# Reshaping a nanobody against an iron-sulfur cluster protein

The target is an iron-sulfur cluster biosynthesis family protein from Bacillaceae, possibly just one domain of it, and the binder is a 112-residue nanobody. Every structure and binding effect here is computed, and none has been measured.

Target sequence: MNIQITKSAFSELSNRSNTFLDNYLSLKYDIDGCGCVVSGVIHLVEVELTEIEESLVLAKSNLPNVKVVYERQYEWVYDDDMLIDYESKVNSFILKSSNQIFNPRMKFIQEG

Starting nanobody: EVQLVESGGGLVQAGGSLRLSCVASGIIYDDDIMAWYRQPPGNERDWVATIVERNTLYADSVKGRFTVSRDNAKNTLYLQMNSLEPEDTATYYCWDMEPDIWGQGTLVTVSS

Predicted starting complex, target first:
């Protein structure tokens, strides 16, 4: 997975967190409520990791100091080339590719 | 083409201070994302500090000791380094996200 983070998304991450560049950003596919694998919701989660476990895959970011991981078992959810953007009009992050919108209102969650 | 030139490196005793400068050949805007990185001898390049608009972000290892700032009227990014430790010995690089360019670096050596 290649992931692009727009200037607007980076700026909003820096407004919400002063630690995200020391930590990992995780794309988490949350299969809440019904166990239906195809109806999951994707969240962006800041996580503290000392090392990347086998269940996680490091994406190739366009930014040298931004570390993004995703769940290996849910790699089929994503496209090869992904974009994280921010829309100020709705105060929400957007996860998309050139082909589809994965989450137009993606939450950013800080764990720690 | 924008070019970045670092200066202000040198030899300093532990506990001392240095101020690094990075002069850009083009105009620096408030929404530009710029950063300092460092490469210790024999190691990979590590993130040090980032500035975007009014936000500053620091690696845990330098928080409270280093301050990143910029003067857009002078097209210059600064790194004030205080309470220097031998572990701060590295080549320091200036980075600009767009157009994704690096300076040639300035060497900082901290003796015990």
């Amino acid at each position: 997975m290649n992931i692009q983070i727009t200037k607007s998304a980076f700026s909003e991450l820096s407004n919400r967190s002063n630690t995200f560049l020391d930590n990992y950003l995780s794309l988490k596919y949350d299969i809440d409520g019904c166990g239906c694998v195809v109806s999951g919701v994707i969240h962006l989660v800041e996580v503290e990791l000392t090392e990347i476990e086998e269940s996680l895959v490091l994406a190739k970011s366009n930014l040298p100091n931004v570390k993004v991981v995703y769940e290996r078992q849910y790699e089929w959810v994503y496209d090869d080339d992904m974009l994280i953007d921010y829309e100020s009009k709705v105060n929400s992050f957007i996860l998309k590719s050139s082909n589809q919108i994965f989450n137009p209102r993606m939450k950013f969650i800080q764990e720690g | 083409e924008v070019q970045l030139v670092e200066s202000g490196g040198g030899l300093v005793q532990a506990g001392g201070s240095l101020r690094l400068s990075c002069v850009a050949s083009g105009i620096i805007y408030d929404d530009d994302i710029m950063a300092w990185y460092r490469q210790p001898p024999g190691n990979e390049r590590d993130w040090v500090a980032t500035i975007v608009e009014r936000n500053t972000l620091y690696a845990d290892s330098v928080k409270g000791r280093f301050t990143v700032s910029r003067d857009n009227a002078k097209n210059t990014l600064y790194l004030q380094m205080n309470s220097l430790e031998p572990e701060d010995t590295a080549t320091y690089y200036c980075w600009d996200m767009e157009p994704d360019i690096w300076g040639q670096g300035t060497l900082v050596t901290v003796s015990s």

Numbering runs sequentially along each chain, without an antibody numbering scheme.

The starting design sits across a target helix and nearby loops. On the helix, the target's Lys7 forms salt bridges with the binder's Asp31, Asp32 and Glu98, while its Phe10 meets Ile33, Thr50 and Val52. Further along, the binder's Asn55 and Leu57 cover the target's stretch from Ser14 to Leu21. The target loop from Leu63 to Asn65 rests against the binder's Tyr37, Trp47, Trp95, Met97 and Trp102.

Each variant makes replacements in the nanobody and is compared with the parent sequence, the best design up to that point.

## 1. Positions 31, 52 and 57

Aspartate 31 to tryptophan, valine 52 to tyrosine and leucine 57 to histidine have a predicted consequence for complex formation: a large loss. No reliable binding arrangement emerges. Previously, Asp31 paired with the target's Lys7, Val52 touched its Phe10 and Ser11, and Leu57 covered its Asn18, Phe20 and Leu21. Lost charge or added bulk could be responsible, and the starting design remains the parent.

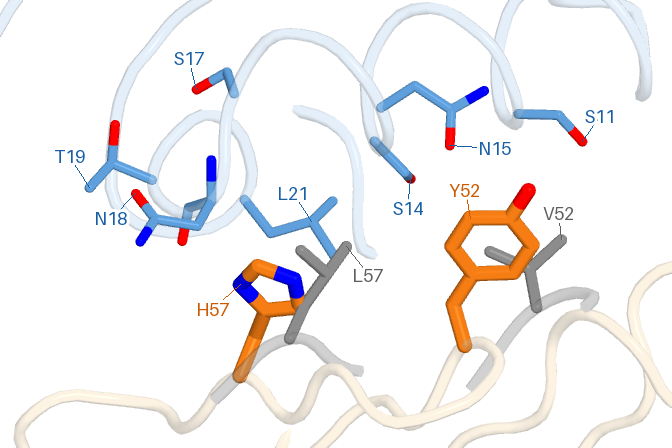
Leucine 57 to histidine and valine 52 to tyrosine near the target's Ser11, Ser14 and Asn18, with old side chains gray, new ones orange and target residues blue. Only one of the repeated predictions is pictured each time, with dashes for its possible hydrogen bonds; the text counts only contacts that most of the models share.

## 2. Position 97

Changing methionine 97 to phenylalanine seems to make little difference to predicted binding. The CDR3 ring keeps methionine's contact with the target's Leu63 and adds Lys7. However, the binder's Leu57 shifts from the target's Phe20 and Leu21 toward Ser14, so gains and losses may cancel. The parent is unchanged.

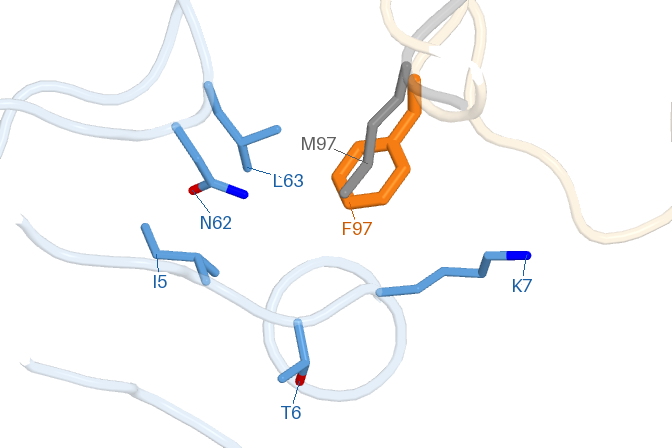
Methionine 97 to phenylalanine beside the target's Lys7 and Leu63.

## 3. Position 100

Our model suggests that aspartate 100 to isoleucine enhances recognition of the target. The CDR3 aspartate had no stable partner, and isoleucine only grazes the target's Asn62. Salt bridges from the binder's Asp32 and Lys63 even disappear, so contacts do not explain the gain. Removing an unpaired charge near the interface may help, since charged groups are costly to shield from water. This variant becomes the parent.

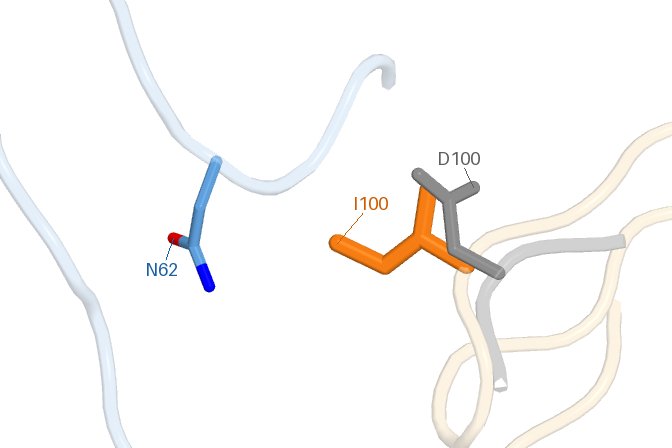
Aspartate 100 to isoleucine near the target's Asn62.

## 4. Positions 50, 53 and 97

This variant combines threonine 50 to methionine, glutamate 53 to proline and methionine 97 to phenylalanine, and predicted binding is enhanced. In CDR2, the longer Met50 keeps the target's Phe10 and also reaches Leu21, while Pro53 skims Ser11 as glutamate did. Phe97 adds the target's Thr6 and Phe10 to Lys7 and Leu63. The framework's Asp46 and Trp47 gain hydrogen bonds to the target's Asn65 and Asp22, respectively, although the binder's Asn55 loses its bonds to Ser14 and Asn15.

Fuller nonpolar packing around Phe10 is a plausible cause, but no single replacement can take the credit. All three carry forward.

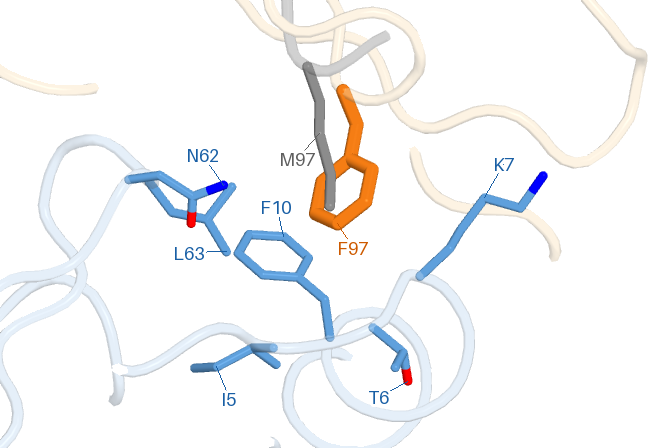
Methionine 97 to phenylalanine among the target's Thr6, Lys7, Phe10 and Leu63.

## 5. Positions 52 and 54

For valine 52 to leucine with arginine 54 to glutamine, the predicted result is a loss. Leu52 extends from the target's Ser14 to Phe10 and Ser11, while Gln54 gives up arginine's faint contact with Asn15. The binder's Leu57 also slips off the target's Asn18. The larger leucine may push CDR2 out of place despite touching more of the helix. The parent stays.

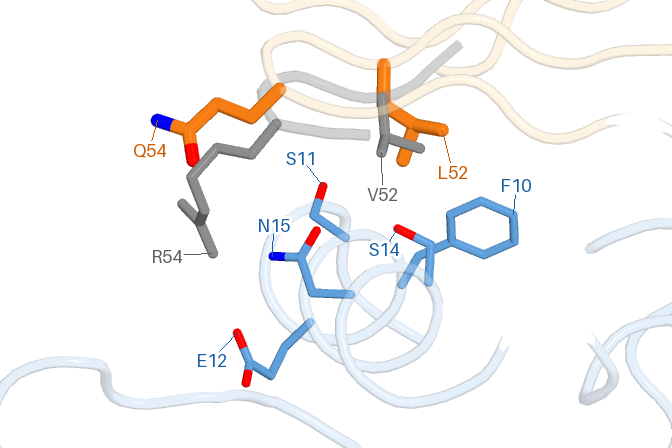
Valine 52 to leucine and arginine 54 to glutamine along the target's Phe10, Ser11, Ser14 and Asn15.

## 6. Position 100

Replacing isoleucine 100 with glutamate appears to hurt predicted binding. In the current parent, Ile100 rests against the target's Leu63, whereas glutamate only brushes Asn62 and Pro64. Both acidic residues tried here fare worse than isoleucine, suggesting that this loop prefers a nonpolar neighbor. Ile100 is retained.

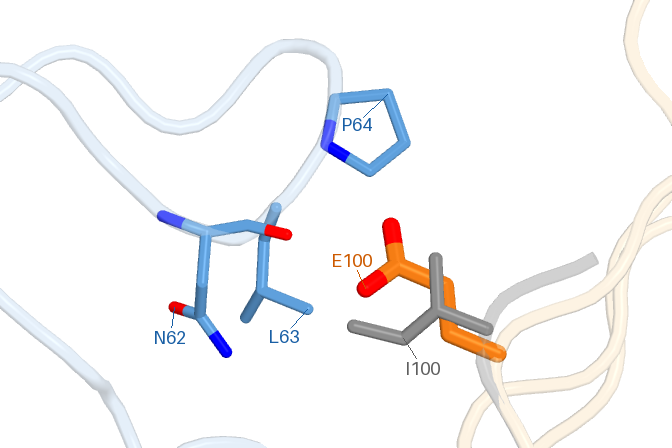
Isoleucine 100 to glutamate beside the target's Asn62, Leu63 and Pro64.

## 7. Positions 54 and 98

The model suggests that arginine 54 to glutamine plus glutamate 98 to aspartate leaves recognition about the same. Gln54 again loses touch with the target's Asn15, and the shorter Asp98 no longer bridges to Lys7. That bridge may be worth little, as exposed ion pairs often are. The result also points to Leu52 as the likelier problem in variant 5. Neither replacement is kept.

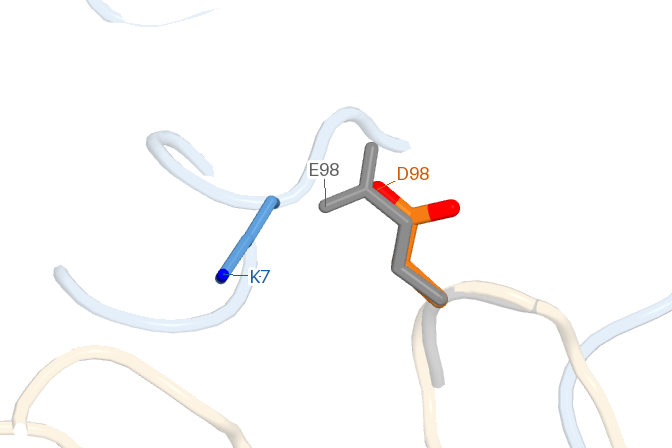
Glutamate 98 to aspartate near the target's Lys7.

## 8. Positions 52 and 54

With valine 52 to threonine and arginine 54 to leucine, computed binding is enhanced. Threonine has roughly valine's shape, so it still sits against the target's Ser14, and its hydroxyl adds a hydrogen bond there. Leu54 lies on the target's Ser11 and Asn15, where arginine made only glancing contact with Asn15. Either or both may contribute, and the pair enters the parent sequence.

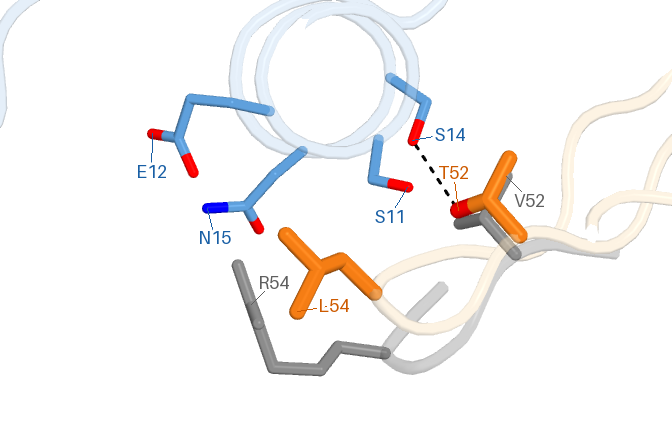
Valine 52 to threonine and arginine 54 to leucine beside the target's Ser11, Ser14 and Asn15.

## 9. Positions 33, 52 and 97

Isoleucine 33 to valine, threonine 52 to alanine and phenylalanine 97 to tryptophan together bring a large predicted loss. Val33 keeps the target's Lys7 and Phe10, and Trp97 adds Ile5 to phenylalanine's contacts, but Ala52 cannot hydrogen-bond to Ser14 and hardly reaches it. The framework loses its bonds to the target's Asp22 and Pro64 backbone, and Tyr37 replaces Asp46 as the partner of Asn65. The bigger ring may shift the whole binder, though its effect is not isolated. The parent stands.

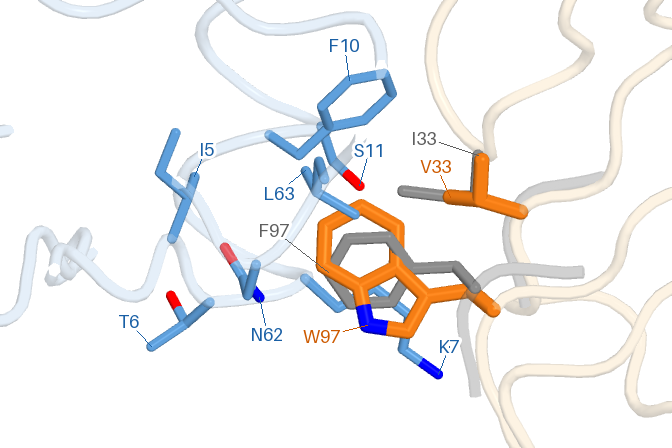
Phenylalanine 97 to tryptophan and isoleucine 33 to valine around the target's Ile5, Lys7, Phe10 and Leu63.

## 10. Positions 33 and 98

Changing isoleucine 33 to leucine and glutamate 98 to tyrosine seems to hurt predicted binding badly. The complex cannot be modelled with confidence. In the parent, CDR1's Ile33 lies against the target's Lys7 and Phe10, and Glu98 pairs with Lys7. Losing that pair was tolerated in variant 7, so leucine's different branching or tyrosine's bulk is a likelier cause. Both are discarded.

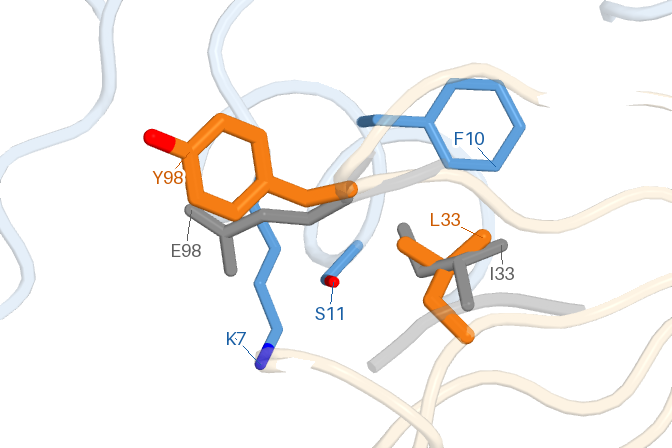
Isoleucine 33 to leucine and glutamate 98 to tyrosine near the target's Lys7 and Phe10.

## 11. Positions 54 and 57

Our model suggests that leucine 54 to threonine with leucine 57 to isoleucine hinders recognition. Thr54 trades packing on the target's Ser11 and Asn15 for a hydrogen bond to Asn15. Ile57 only skims Ser14 and Asn18, which leucine covered, along with Phe20. The binder's Thr52 and Asn55 lose their bonds to Ser14 and Asn18, respectively, so one new bond seems poor compensation for a looser CDR2. Both leucines stay.

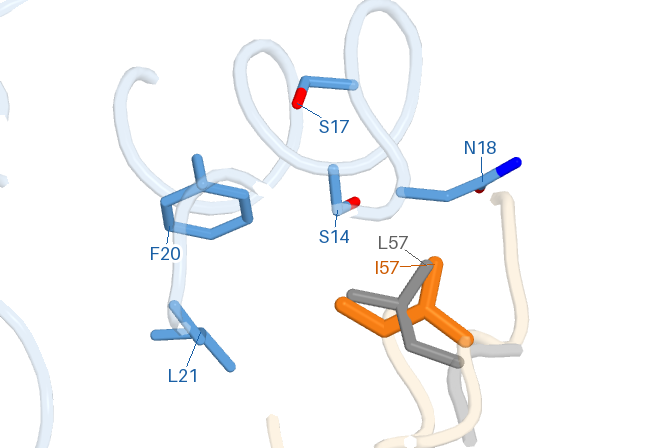
Leucine 57 to isoleucine near the target's Ser14, Asn18 and Phe20.

## 12. Positions 32, 33 and 57

This variant carries aspartate 32 to asparagine, isoleucine 33 to leucine and leucine 57 to alanine, and predicted binding is greatly diminished. No dependable complex appears. Asp32 was only marginally touching the target's Lys7, whereas Ile33 lay on Lys7 and Phe10, and Leu57 on Ser14 and Asn18. Leu33 recurs from variant 10, which makes it suspect, but trimming Leu57 could also leave a gap. The parent is kept.

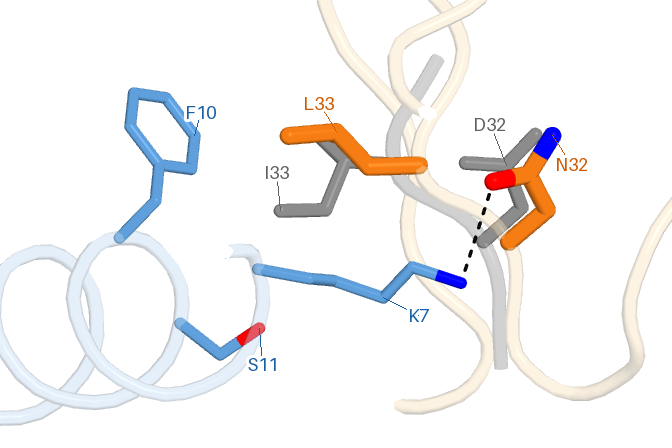
Isoleucine 33 to leucine and aspartate 32 to asparagine near the target's Lys7, Phe10 and Ser11.

## 13. Positions 53 and 97

Proline 53 to glutamate and phenylalanine 97 to methionine, both reversions, produce a large predicted loss. Position 53 still just grazes the target's Ser11, while Met97 keeps Thr6, Lys7 and Leu63 but loses Phe10. The binder's Asp60 also approaches the target's Asp22, an unfavorable meeting of negative charges. Proline's rigidity, the ring's packing or both may matter, and both remain in the parent.

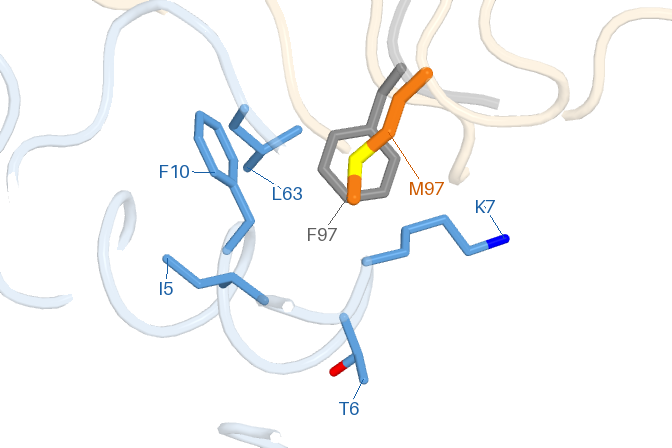
Phenylalanine 97 to methionine beside the target's Thr6, Lys7, Phe10 and Leu63.

## 14. Position 54

The leucine 54 to tyrosine change seems to hurt in the model. Tyrosine covers the same target residues, Ser11 and Asn15, but the binder's neighboring Asn55 loses its hydrogen bond to the target's Asn18 and gains one to Ser14. The larger ring may nudge the loop into a poorer fit. Leu54 stays.

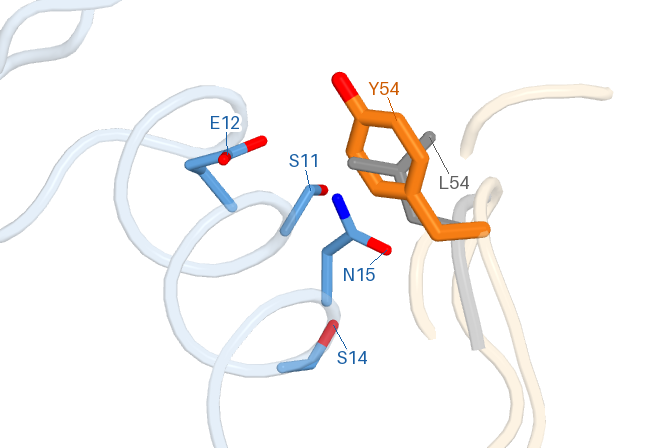
Leucine 54 to tyrosine against the target's Ser11 and Asn15.

## 15. Positions 54 and 97

The model suggests that leucine 54 to lysine plus phenylalanine 97 to methionine strongly hinders recognition. Lys54 keeps the target's Asn15 but leaves Ser11, and the bonds from Thr52 to Ser14 and Asn55 to Asn18 vanish. Met97 loses the target's Thr6 but this time retains Phe10, so merely touching Phe10 is not enough. A flat, rigid ring may fill this space better, though lysine could share the blame. The parent is unchanged.

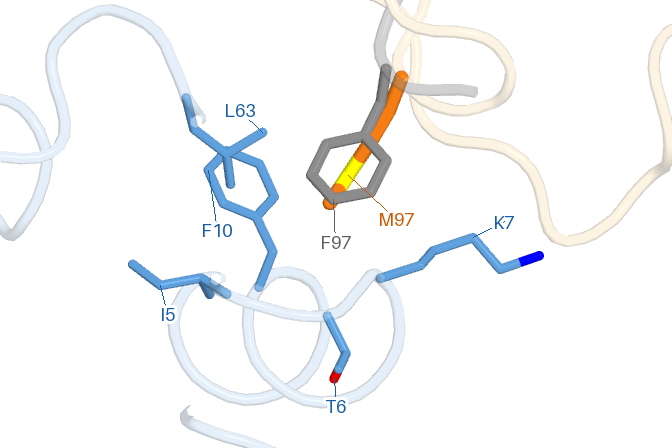
Phenylalanine 97 to methionine among the target's Thr6, Lys7, Phe10 and Leu63.

## 16. Position 95

With tryptophan 95 to valine, predicted binding is greatly diminished. No convincing binding arrangement remains. Trp95, at the base of CDR3, lay against the target's Leu63 and Pro64. Proline packs well on aromatic rings, and valine is probably too small to supply that surface, although tryptophan may also support the nanobody's own structure. Trp95 is retained.

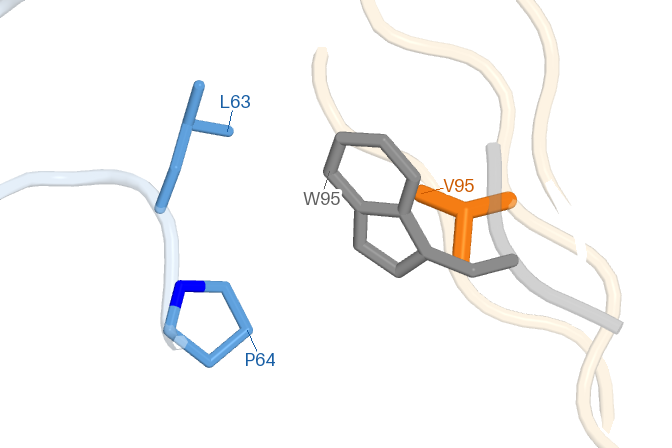
Tryptophan 95 to valine beside the target's Leu63 and Pro64.

## 17. Position 52

For threonine 52 to serine, the computed consequence is a loss. Serine keeps a hydroxyl, yet it forms no hydrogen bond to the target's Ser14 and only brushes Ser11 and Ser14. The binder's Met50 also loses the target's Leu21, and Asn55 loses its bond to Asn18. Threonine's methyl group probably adds packing and holds the hydroxyl in position. Thr52 stays.

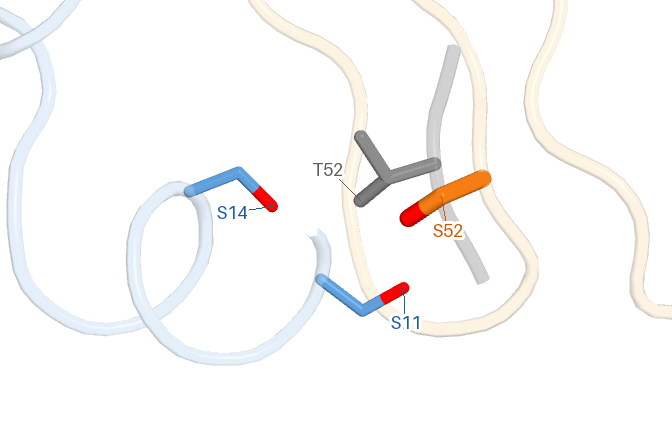
Threonine 52 to serine near the target's Ser11 and Ser14.

## 18. Position 57

Replacing leucine 57 with phenylalanine appears to hurt predicted binding considerably. The ring touches the target's Ser14 and Asn18 just as leucine did, but the framework suffers. Trp47 loses the target's Asp22, Tyr37 loses its bond to the Pro64 backbone, and Asp60 moves close to the like-charged Asp22. The extra bulk probably tilts the binder, and the parent is kept.

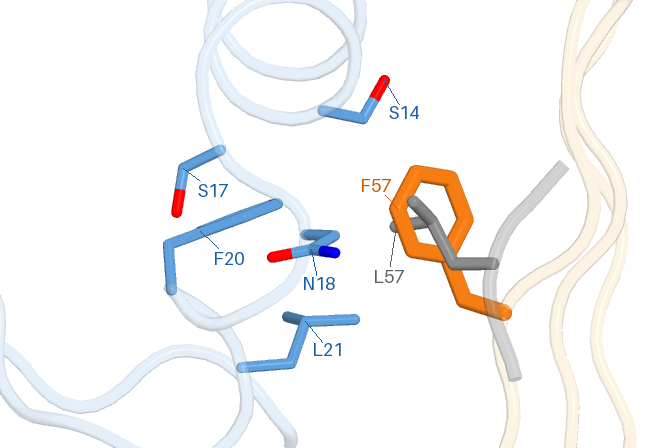
Leucine 57 to phenylalanine beside the target's Ser14 and Asn18.

## What this target wants

The best design is variant 8, which has a confidently modelled interface and far better predicted binding than the start. Its replacements are Met50, Thr52, Pro53, Leu54, Phe97 and Ile100.

Final nanobody: EVQLVESGGGLVQAGGSLRLSCVASGIIYDDDIMAWYRQPPGNERDWVAMITPLNTLYADSVKGRFTVSRDNAKNTLYLQMNSLEPEDTATYYCWDFEPIIWGQGTLVTVSS

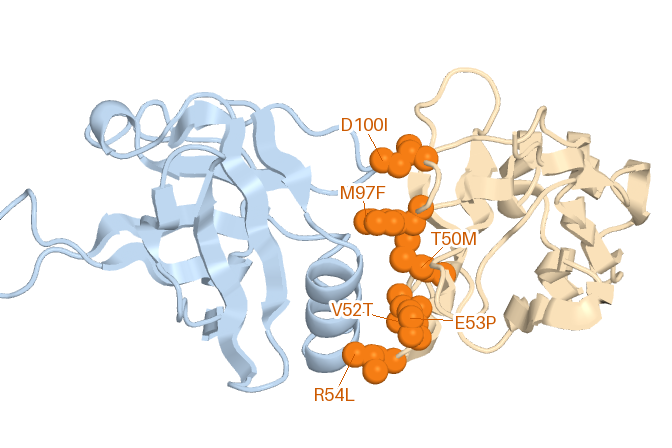
The final complex, with the target pale blue, the binder pale orange and side chains that differ from the start as orange spheres.

The predictions favor nonpolar cover for the target's Phe10 and Leu63–Pro64 loop. The binder's Ile33, Met50 and Phe97 surround Phe10, though their individual shares are uncertain. The loop suits a large aromatic at 95 and an uncharged, nonpolar residue at 100, alongside Tyr37 and Trp102.

Along the target's Ser11 to Asn18, the predictions favor exact fit: a branched, hydroxyl-bearing threonine at 52 and medium-sized leucines at 54 and 57, with Pro53 retained. This arrangement lets the binder's Asn55 bond to Asn18, a link lost in several poorer variants. Asp31 and Glu98 pair with the target's Lys7, though the Glu98 bridge looks dispensable.

The predictions argue against acids at 100, aromatic rings at 54 or 57, shrinking 52 or 95 and, less certainly, leucine at 33 or 52. They also discourage changes that break the framework's hydrogen bonds or bring the binder's Asp60 toward the target's Asp22.